Designing an antibody against a Clostridium HypC chaperone

The target is a HypC/HybG/HupF family hydrogenase formation chaperone from Clostridium: MCLGVPLKVIKIHGKEAVGEINNITKKIRIDFVPNVQIGDFVMVHAGFALDVMEKEDANETIDILNQVMEKENEL

The starting antibody Fv, numbered sequentially along each chain, is: VH: EVQLVESGGGLVQPGGSLRLSCAASGFSLSYSATSWVRQAPGKGLEWVSVILRYGNTNYADSVKGRFTISRHNSKNTLYLQMNSLRAEDTAVYYCARGPDDIDVWGQGTTVTVSS VL: DIVMTQSPSFLSASVGDRVTITCRASQGVDDDALAWYQQKPGKAPKLLIYAASNLQSGVPSRFSGSGSGTEFTLTISSLQPEDFATYYCQQLNPGEFLTFGQGTKLEIK

Predicted complex (target, then binder):
């Protein structure tokens, strides 16, 4: 069990894609999610997108991550 | 305690069908990736299929079109529907937690495909 | 497709020996995609190492993993009687999702 950090797919080129969270991008492979679309959120392991998240869950995860990051900026 | 318990193995003729079940306890299948891995007598481990948290599935080439993985979240049970069985499908079938890095295995259920 | 080849296929060793088992991939693989398993006769496999070098909880420190790219090793620093088993490497790959090596059987001398 784990809740991975979701990446939003922002570019697709063949079996490769670029995923993003909070302006950080990562190259990923999409061999296992061939129907993924730009705008989808994916769970990534070992450089592979393994699963396409439900949009509601992705949004909640990002909201939680943003709240955590805001608290870490307090000095 | 985290557990996976397989059932549904047995003797079946070539061309027949069989459905395996895997009951999970101590964790929820609705939040986990789960797999089937098999081992023919005296042979190594062979991955069969996976179902991911959000329902994405993948299959080994040797079983594509014949086997279907599924789960029933409220029963916390994983299934493998095996159709068009062949002698080379004879194996112990393990239920497994994870897409990889498999940290929980069932005890296995034996499928024998023979005339 | 990525082919995983373990060497040796069989190994005979004595208690206290240092043992090394190698897994070679036909193409470079991500370290995060590589795991090692132990299997004793009649039992399900047990995860030893994940992400090439990370020791699974409850696994003795005499087990270690190393390597990158196309070659990975599992090392047992001082063999114990309970370590006689078959060992498998495993990796995530674009061809068939998950591939296991053919196994290395470790027997007591």
């Amino acid at each position: 069990m784990c809740l991975g950090v979701p990446l939003k797919v922002i570019k697709i080129h063949g079996k490769e894609a670029v995923g993003e969270i909070n302006n950080i991008t990562k190259k990923i492979r999409i061999d296992f999610v061939p129907n993924v679309q730009i705008g989808d959120f994916v769970m990534v392991h070992a450089g592979f997108a393994l699963d396409v998240m439900e949009k509601e869950d992705a949004n909640e995860t990002i909201d939680i991550l943003n709240q955590v990051m805001e608290k870490e900026n307090e000095l | 305690e985290v557990q996976l318990v397989e059932s549904g193995g047995g003797l079946v003729q070539p061309g027949g069908s069989l459905r395996l079940s895997c009951a999970a306890s101590g964790f929820s299948l609705s939040y986990s990736a789960t797999s089937w891995v098999r081992q023919a007598p005296g042979k190594g481990l062979e991955w069969v299929s996976v179902i991911l948290r959000y329902g994405n599935t993948n299959y080994a080439d040797s079983v594509k079109g014949r086997f279907t993985i599924s789960r029933h979240n409220s029963k916390n049970t994983l299934y493998l529907q095996m159709n068009s069985l062949r002698a080379e499908d004879t194996a112990v079938y393990y239920c497994a937690r994870g897409p990889d890095d498999i940290d929980v295995w069932g005890q296995g259920t034996t499928v024998t495909v023979s005339s | 497709d990525i082919v995983m080849t373990q060497s040796p296929s069989f190994l005979s060793a004595s208690v206290g020996d240092r043992v090394t088992i190698t897994c070679r991939a036909s193409q470079g693989v991500d370290d995060d995609a590589l795991a090692w398993y132990q299997q004793k006769p009649g039992k399900a496999p047990k995860l030893l190492i994940y992400a090439a070098s990370n020791l699974q909880s409850g696994v003795p420190s005499r087990f270690s993993g190393s390597g990158s790219g196309t070659e990975f090793t599992l090392t047992i620093s001082s063999l114990q009687p309970e370590d006689f088993a078959t060992y498998y490497c495993q990796q995530l790959n674009p061809g068939e999702f998950l591939t296991f090596g053919q196994g290395t059987k470790l027997e007591i001398k």

All structures and binding outcomes here are computed predictions, not measurements.

Should a variant with heavy-chain D100S and light-chain P94D bind worse than the starting design? Yes, it is predicted to bind far worse. In the two CDR3 loops, D100 hydrogen-bonds to target H45 and P94 rests against target F48. The variant cannot be placed reliably, but shortening the polar partner or putting a charge beside an aromatic ring could each be costly.

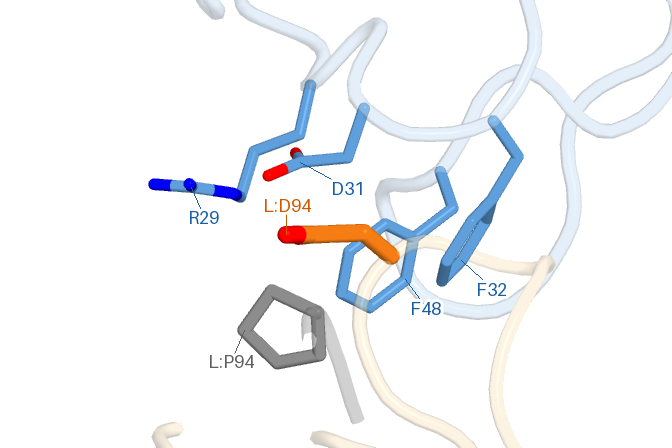
Light-chain P94D, overlaid on the earlier pose near target D31, F32 and F48, with the old side chain gray, the new one orange and target residues blue. Each close-up shows one of several predicted models, with close polar atoms joined by dashes; only those that persist from model to model count as bonds in the text.

Would heavy-chain L52G with Y54N outcompete the running best, still the starting design? No, it is expected to lose badly. In CDR-H2, L52 covers target L50 and D51, while Y54 lies across target M43, D51, M53, E54 and D57, hydrogen-bonding to D57 and, through its backbone, to D51. No dependable structure emerges, plausibly because both substitutions strip away contact surface.

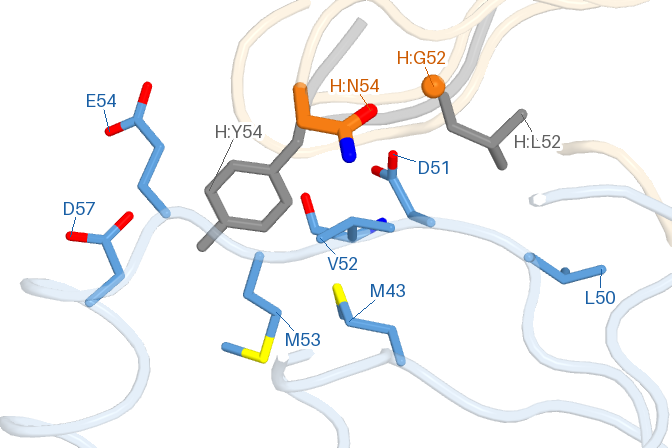
Heavy-chain L52G and Y54N, overlaid on the earlier pose near target L50, D51, M53 and D57.

Does binding survive heavy-chain N56V and N58W intact? No, it weakens in the prediction. Within CDR-H2, N56 hydrogen-bonds to the backbone of target F32 and L50, and N58 touches F32. Valine's side chain cannot make those bonds and tryptophan may be too bulky, although the variant's placement is too uncertain to tell.

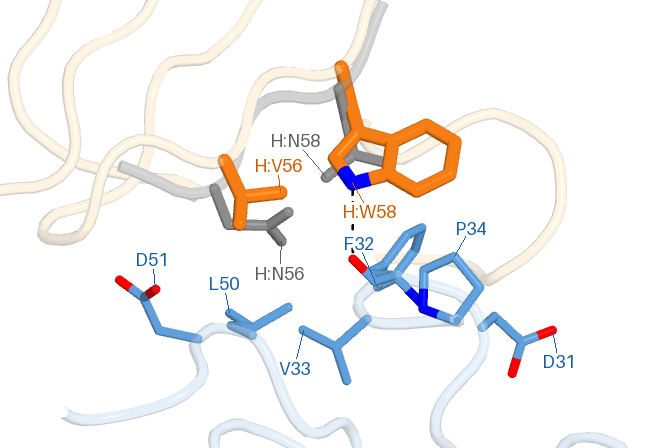
Heavy-chain N56V and N58W with target F32, L50 and D51.

Should we worry about heavy-chain Y54E with G55V? Yes, predicted binding is far worse, with no trustworthy arrangement of the complex. Glutamate would replace the ring with a negative charge among target D51, E54 and D57, inviting repulsion. G55 only grazes target D51, but valine there might strain the CDR-H2 turn.

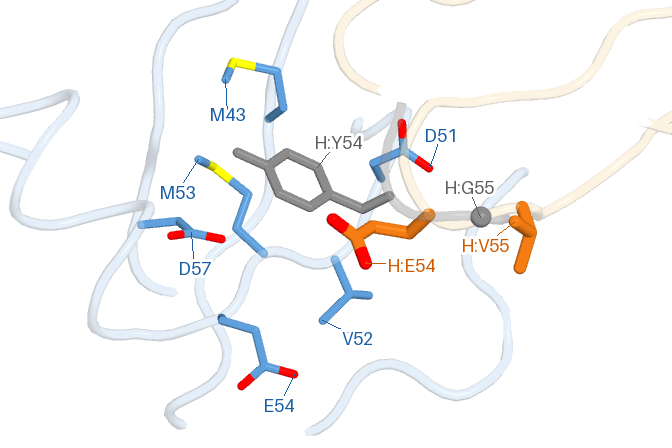
Heavy-chain Y54E and G55V with target D51, E54 and D57.

Is heavy-chain L52M with light-chain D32E favourable or unfavourable? Favourable, the model predicts, and this variant becomes the running best. M52 meets target L50 and D51 as leucine did, and E32 in CDR-L1 still touches target A46. Longer, more flexible side chains may fit more comfortably, but the unchanged contacts explain neither the gain nor which substitution supplies it.

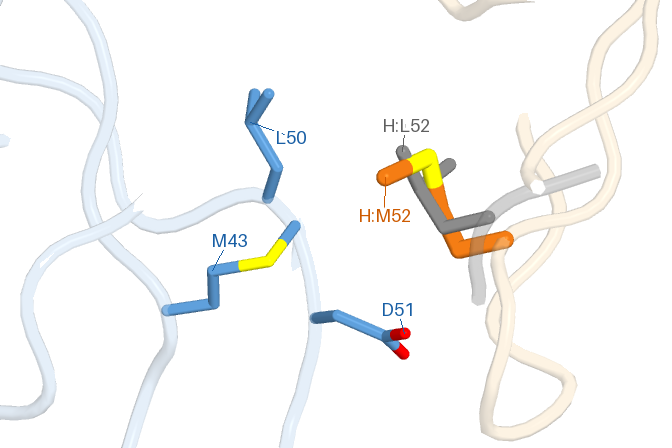
Heavy-chain L52M with target M43, L50 and D51.

Should adding heavy-chain Y54L and D100P make binding worse? Yes, far worse by prediction, and the binder finds no convincing position. Leucine cannot replace the tyrosine's hydrogen bond to target D57, nor proline the aspartate's bond to target H45. Proline may also distort CDR-H3.

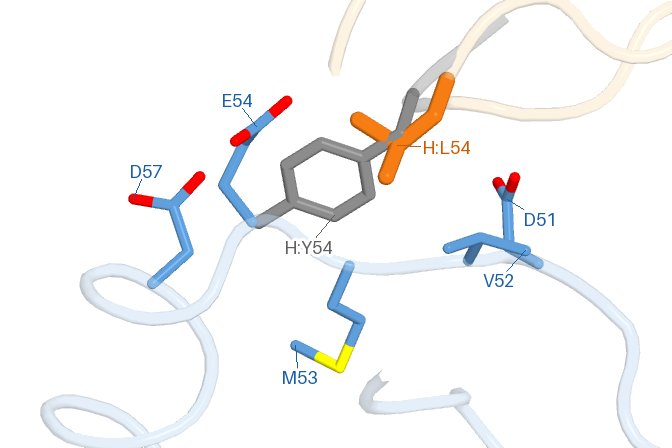
Heavy-chain Y54L with target D51, M53, E54 and D57.

Would heavy-chain N58L with light-chain A33G outcompete the running best? Yes, it is predicted to, and both substitutions are kept. Position 58 gives up a hydrogen bond to the backbone of target F32 but stays against that residue, whose ring plausibly suits leucine. In CDR-L1, G33 brushes target H45 as well as A46, which alanine already skimmed. The gain comes even though light-chain F97 loses contact with target L50.

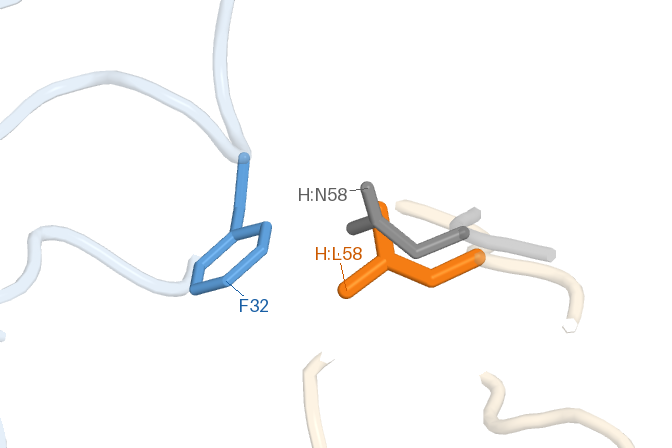
Heavy-chain N58L with target F32.

Does binding survive heavy-chain Y54Q and light-chain Y50F intact? No, modelled binding weakens sharply. Q54 keeps the backbone hydrogen bond to target D51 and still touches M53, but loses V52, E54 and D57. Neighbouring heavy-chain R53 also loses its salt bridge to target D57. Light-chain position 50, in the framework, makes no lasting target contact either way, so the missing heavy-chain ring is the likelier cause.

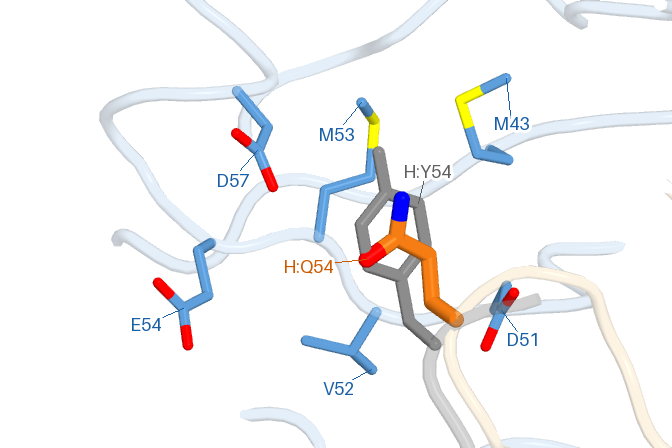
Heavy-chain Y54Q with target D51, V52, M53, E54 and D57.

Are light-chain G33K and L92F cause for concern? Yes, binding is predicted to worsen greatly. G33 sits at the edge of target H45 and A46, and L92 in CDR-L3 leans on target F48. Both replacements are larger and may crowd this patch, though there is no reliable structure to confirm it.

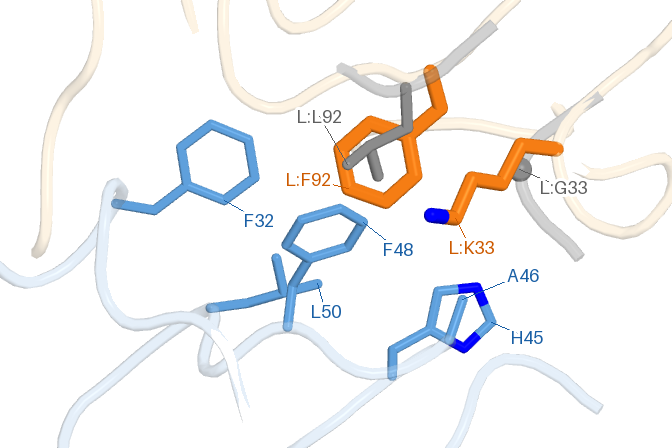
Light-chain G33K and L92F with target H45, A46 and F48.

Does heavy-chain L58N with light-chain E32D help or hurt? It hurts, according to the model. Both restore starting residues. N58 still touches target F32, and light-chain F97 regains target L50. However, E32 lay against target H45 and A46 and hydrogen-bonded to the A46 backbone, whereas D32 touches A46 and bonds to H45 through its own backbone. Leucine's greasy surface, glutamate's reach or both may matter.

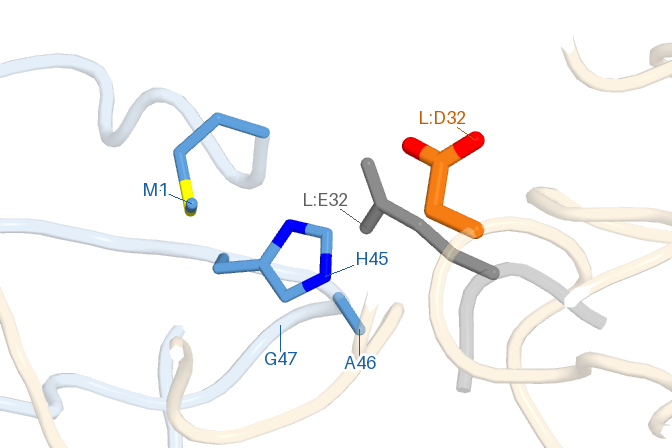
Light-chain E32D with target H45, A46 and G47.

Should light-chain N54T with G95P bind worse than the running best? No, it is expected to bind better, and it takes over as the running best. Position 54 in CDR-L2 has no persistent target contact before or after, and P95, where glycine had none, only skims target F32. Yet light-chain P94 now reaches target D31 and F32, and F97 returns to target L50. Proline may stiffen CDR-L3 into a useful shape, though its effect is not isolated.

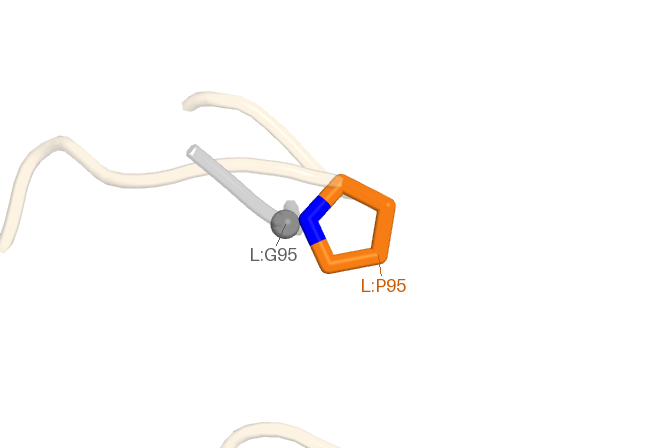
Light-chain G95P, with no target residue close enough to draw.

Would heavy-chain L29I with S32Y outcompete the running best? Plausibly not, as the predictions look evenly matched, and neither is kept. Both CDR-H1 positions lack sustained contact with the target before and after, so even the added ring seems to find nothing to grip.

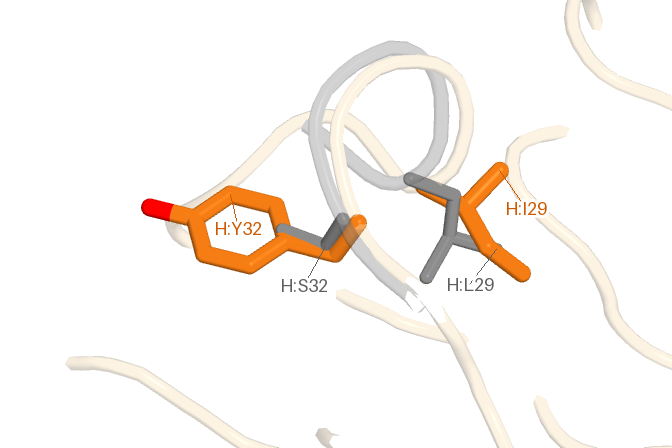
Heavy-chain L29I and S32Y, with no target residue close enough to draw.

Does binding survive heavy-chain N56Y and light-chain D30F intact? No, it is computed to be far weaker. In CDR-L1, F30 extends the aspartate's contact with target A46 to G47 and F48. Y56, however, lies against target V33 and P34, abandoning D51 and both hydrogen bonds to the backbone of target F32 and L50. Losing those bonds probably outweighs the added surface.

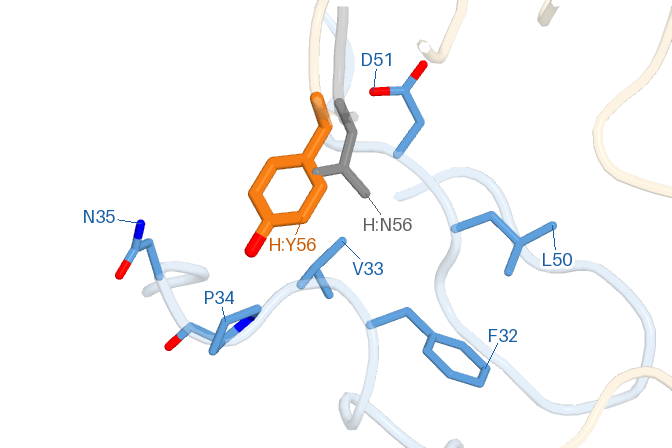
Heavy-chain N56Y with target F32, V33, P34, L50 and D51.

Should we worry about heavy-chain Y54W with light-chain D30L? No, predicted binding is about the same, and the running best stays. W54 preserves the hydrogen bonds to target D51 and D57 and covers a similar patch, trading V52 for M43. Like tyrosine, it offers a broad ring with a hydrogen-bond donor. L30 touches target A46 as aspartate did, and light-chain E32 gains a bond to the A46 backbone.

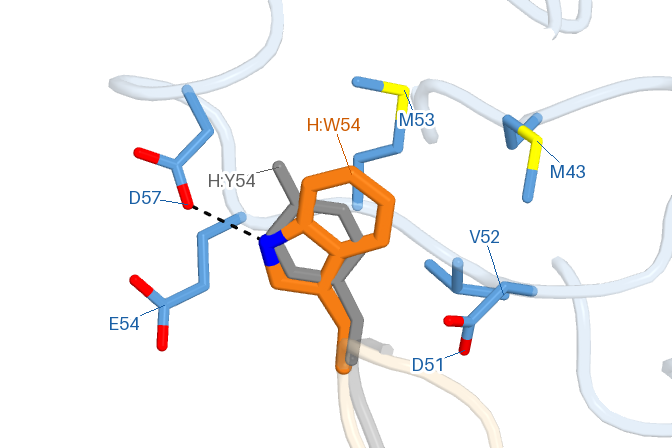
Heavy-chain Y54W with target M43, D51, M53, E54 and D57.

Is heavy-chain M52Q with L58E favourable or unfavourable? Unfavourable in the prediction, so neither is kept. Q52 still meets target L50 and D51, E58 still meets target F32, and light-chain E32 again gains its bond to the backbone of target A46. The likely cost is chemical, since polar or charged groups now face hydrophobic L50 and F32.

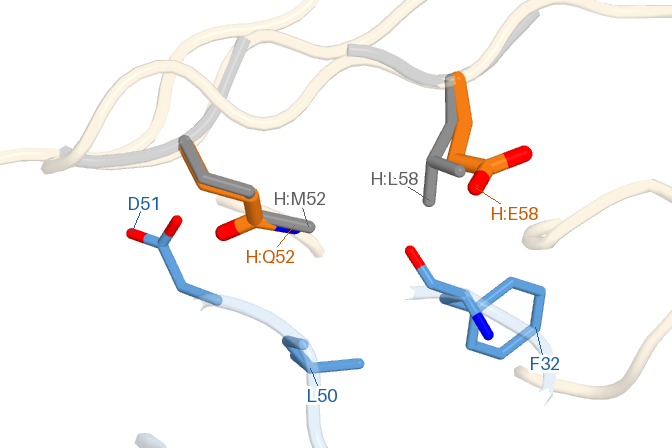
Heavy-chain M52Q and L58E with target F32, L50 and D51.

The overall best design carries heavy-chain L52M and N58L with light-chain D32E, A33G, N54T and G95P. It is predicted to bind far better than the start, with a confidently modelled interface: VH: EVQLVESGGGLVQPGGSLRLSCAASGFSLSYSATSWVRQAPGKGLEWVSVIMRYGNTLYADSVKGRFTISRHNSKNTLYLQMNSLRAEDTAVYYCARGPDDIDVWGQGTTVTVSS VL: DIVMTQSPSFLSASVGDRVTITCRASQGVDDEGLAWYQQKPGKAPKLLIYAASTLQSGVPSRFSGSGSGTEFTLTISSLQPEDFATYYCQQLNPPEFLTFGQGTKLEIK

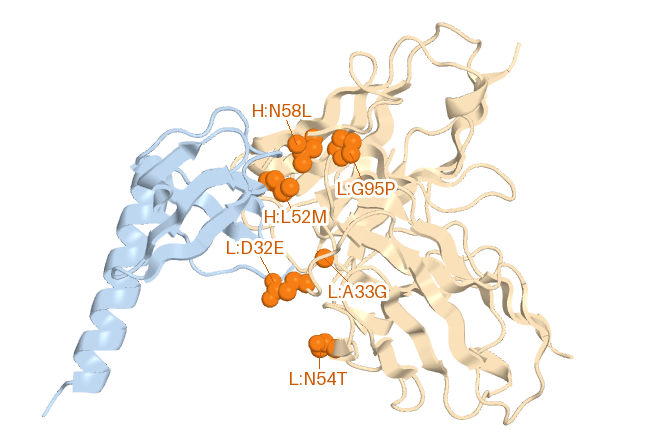
The final complex, with the target pale blue, the binder pale orange and side chains that differ from the start as orange spheres.

What does this target want from a binder? Substitutions came in pairs, so each preference is an inference. Along the target's acidic stretch from strand residue D51 to helical D57, the predictions favor tyrosine or tryptophan at heavy-chain 54, beside the R53 salt bridge. They also favor keeping heavy-chain N56 to bond with the backbone of target F32 and L50, and heavy-chain D100 to bond with target H45.

Over the target's hydrophobic F32, F48 and L50, they favor nonpolar side chains: heavy-chain M52, L58 and P99, and light-chain L92, P94 and F97, with P95 possibly bracing the loop. Near target H45 and A46, they favor light-chain E32 beside a small residue at 33. They argue against losing the ring at heavy-chain 54, replacing the hydrogen-bonding side chains with nonpolar ones, putting charge against the hydrophobic patch, or adding bulk at light-chain 33 and 92 together.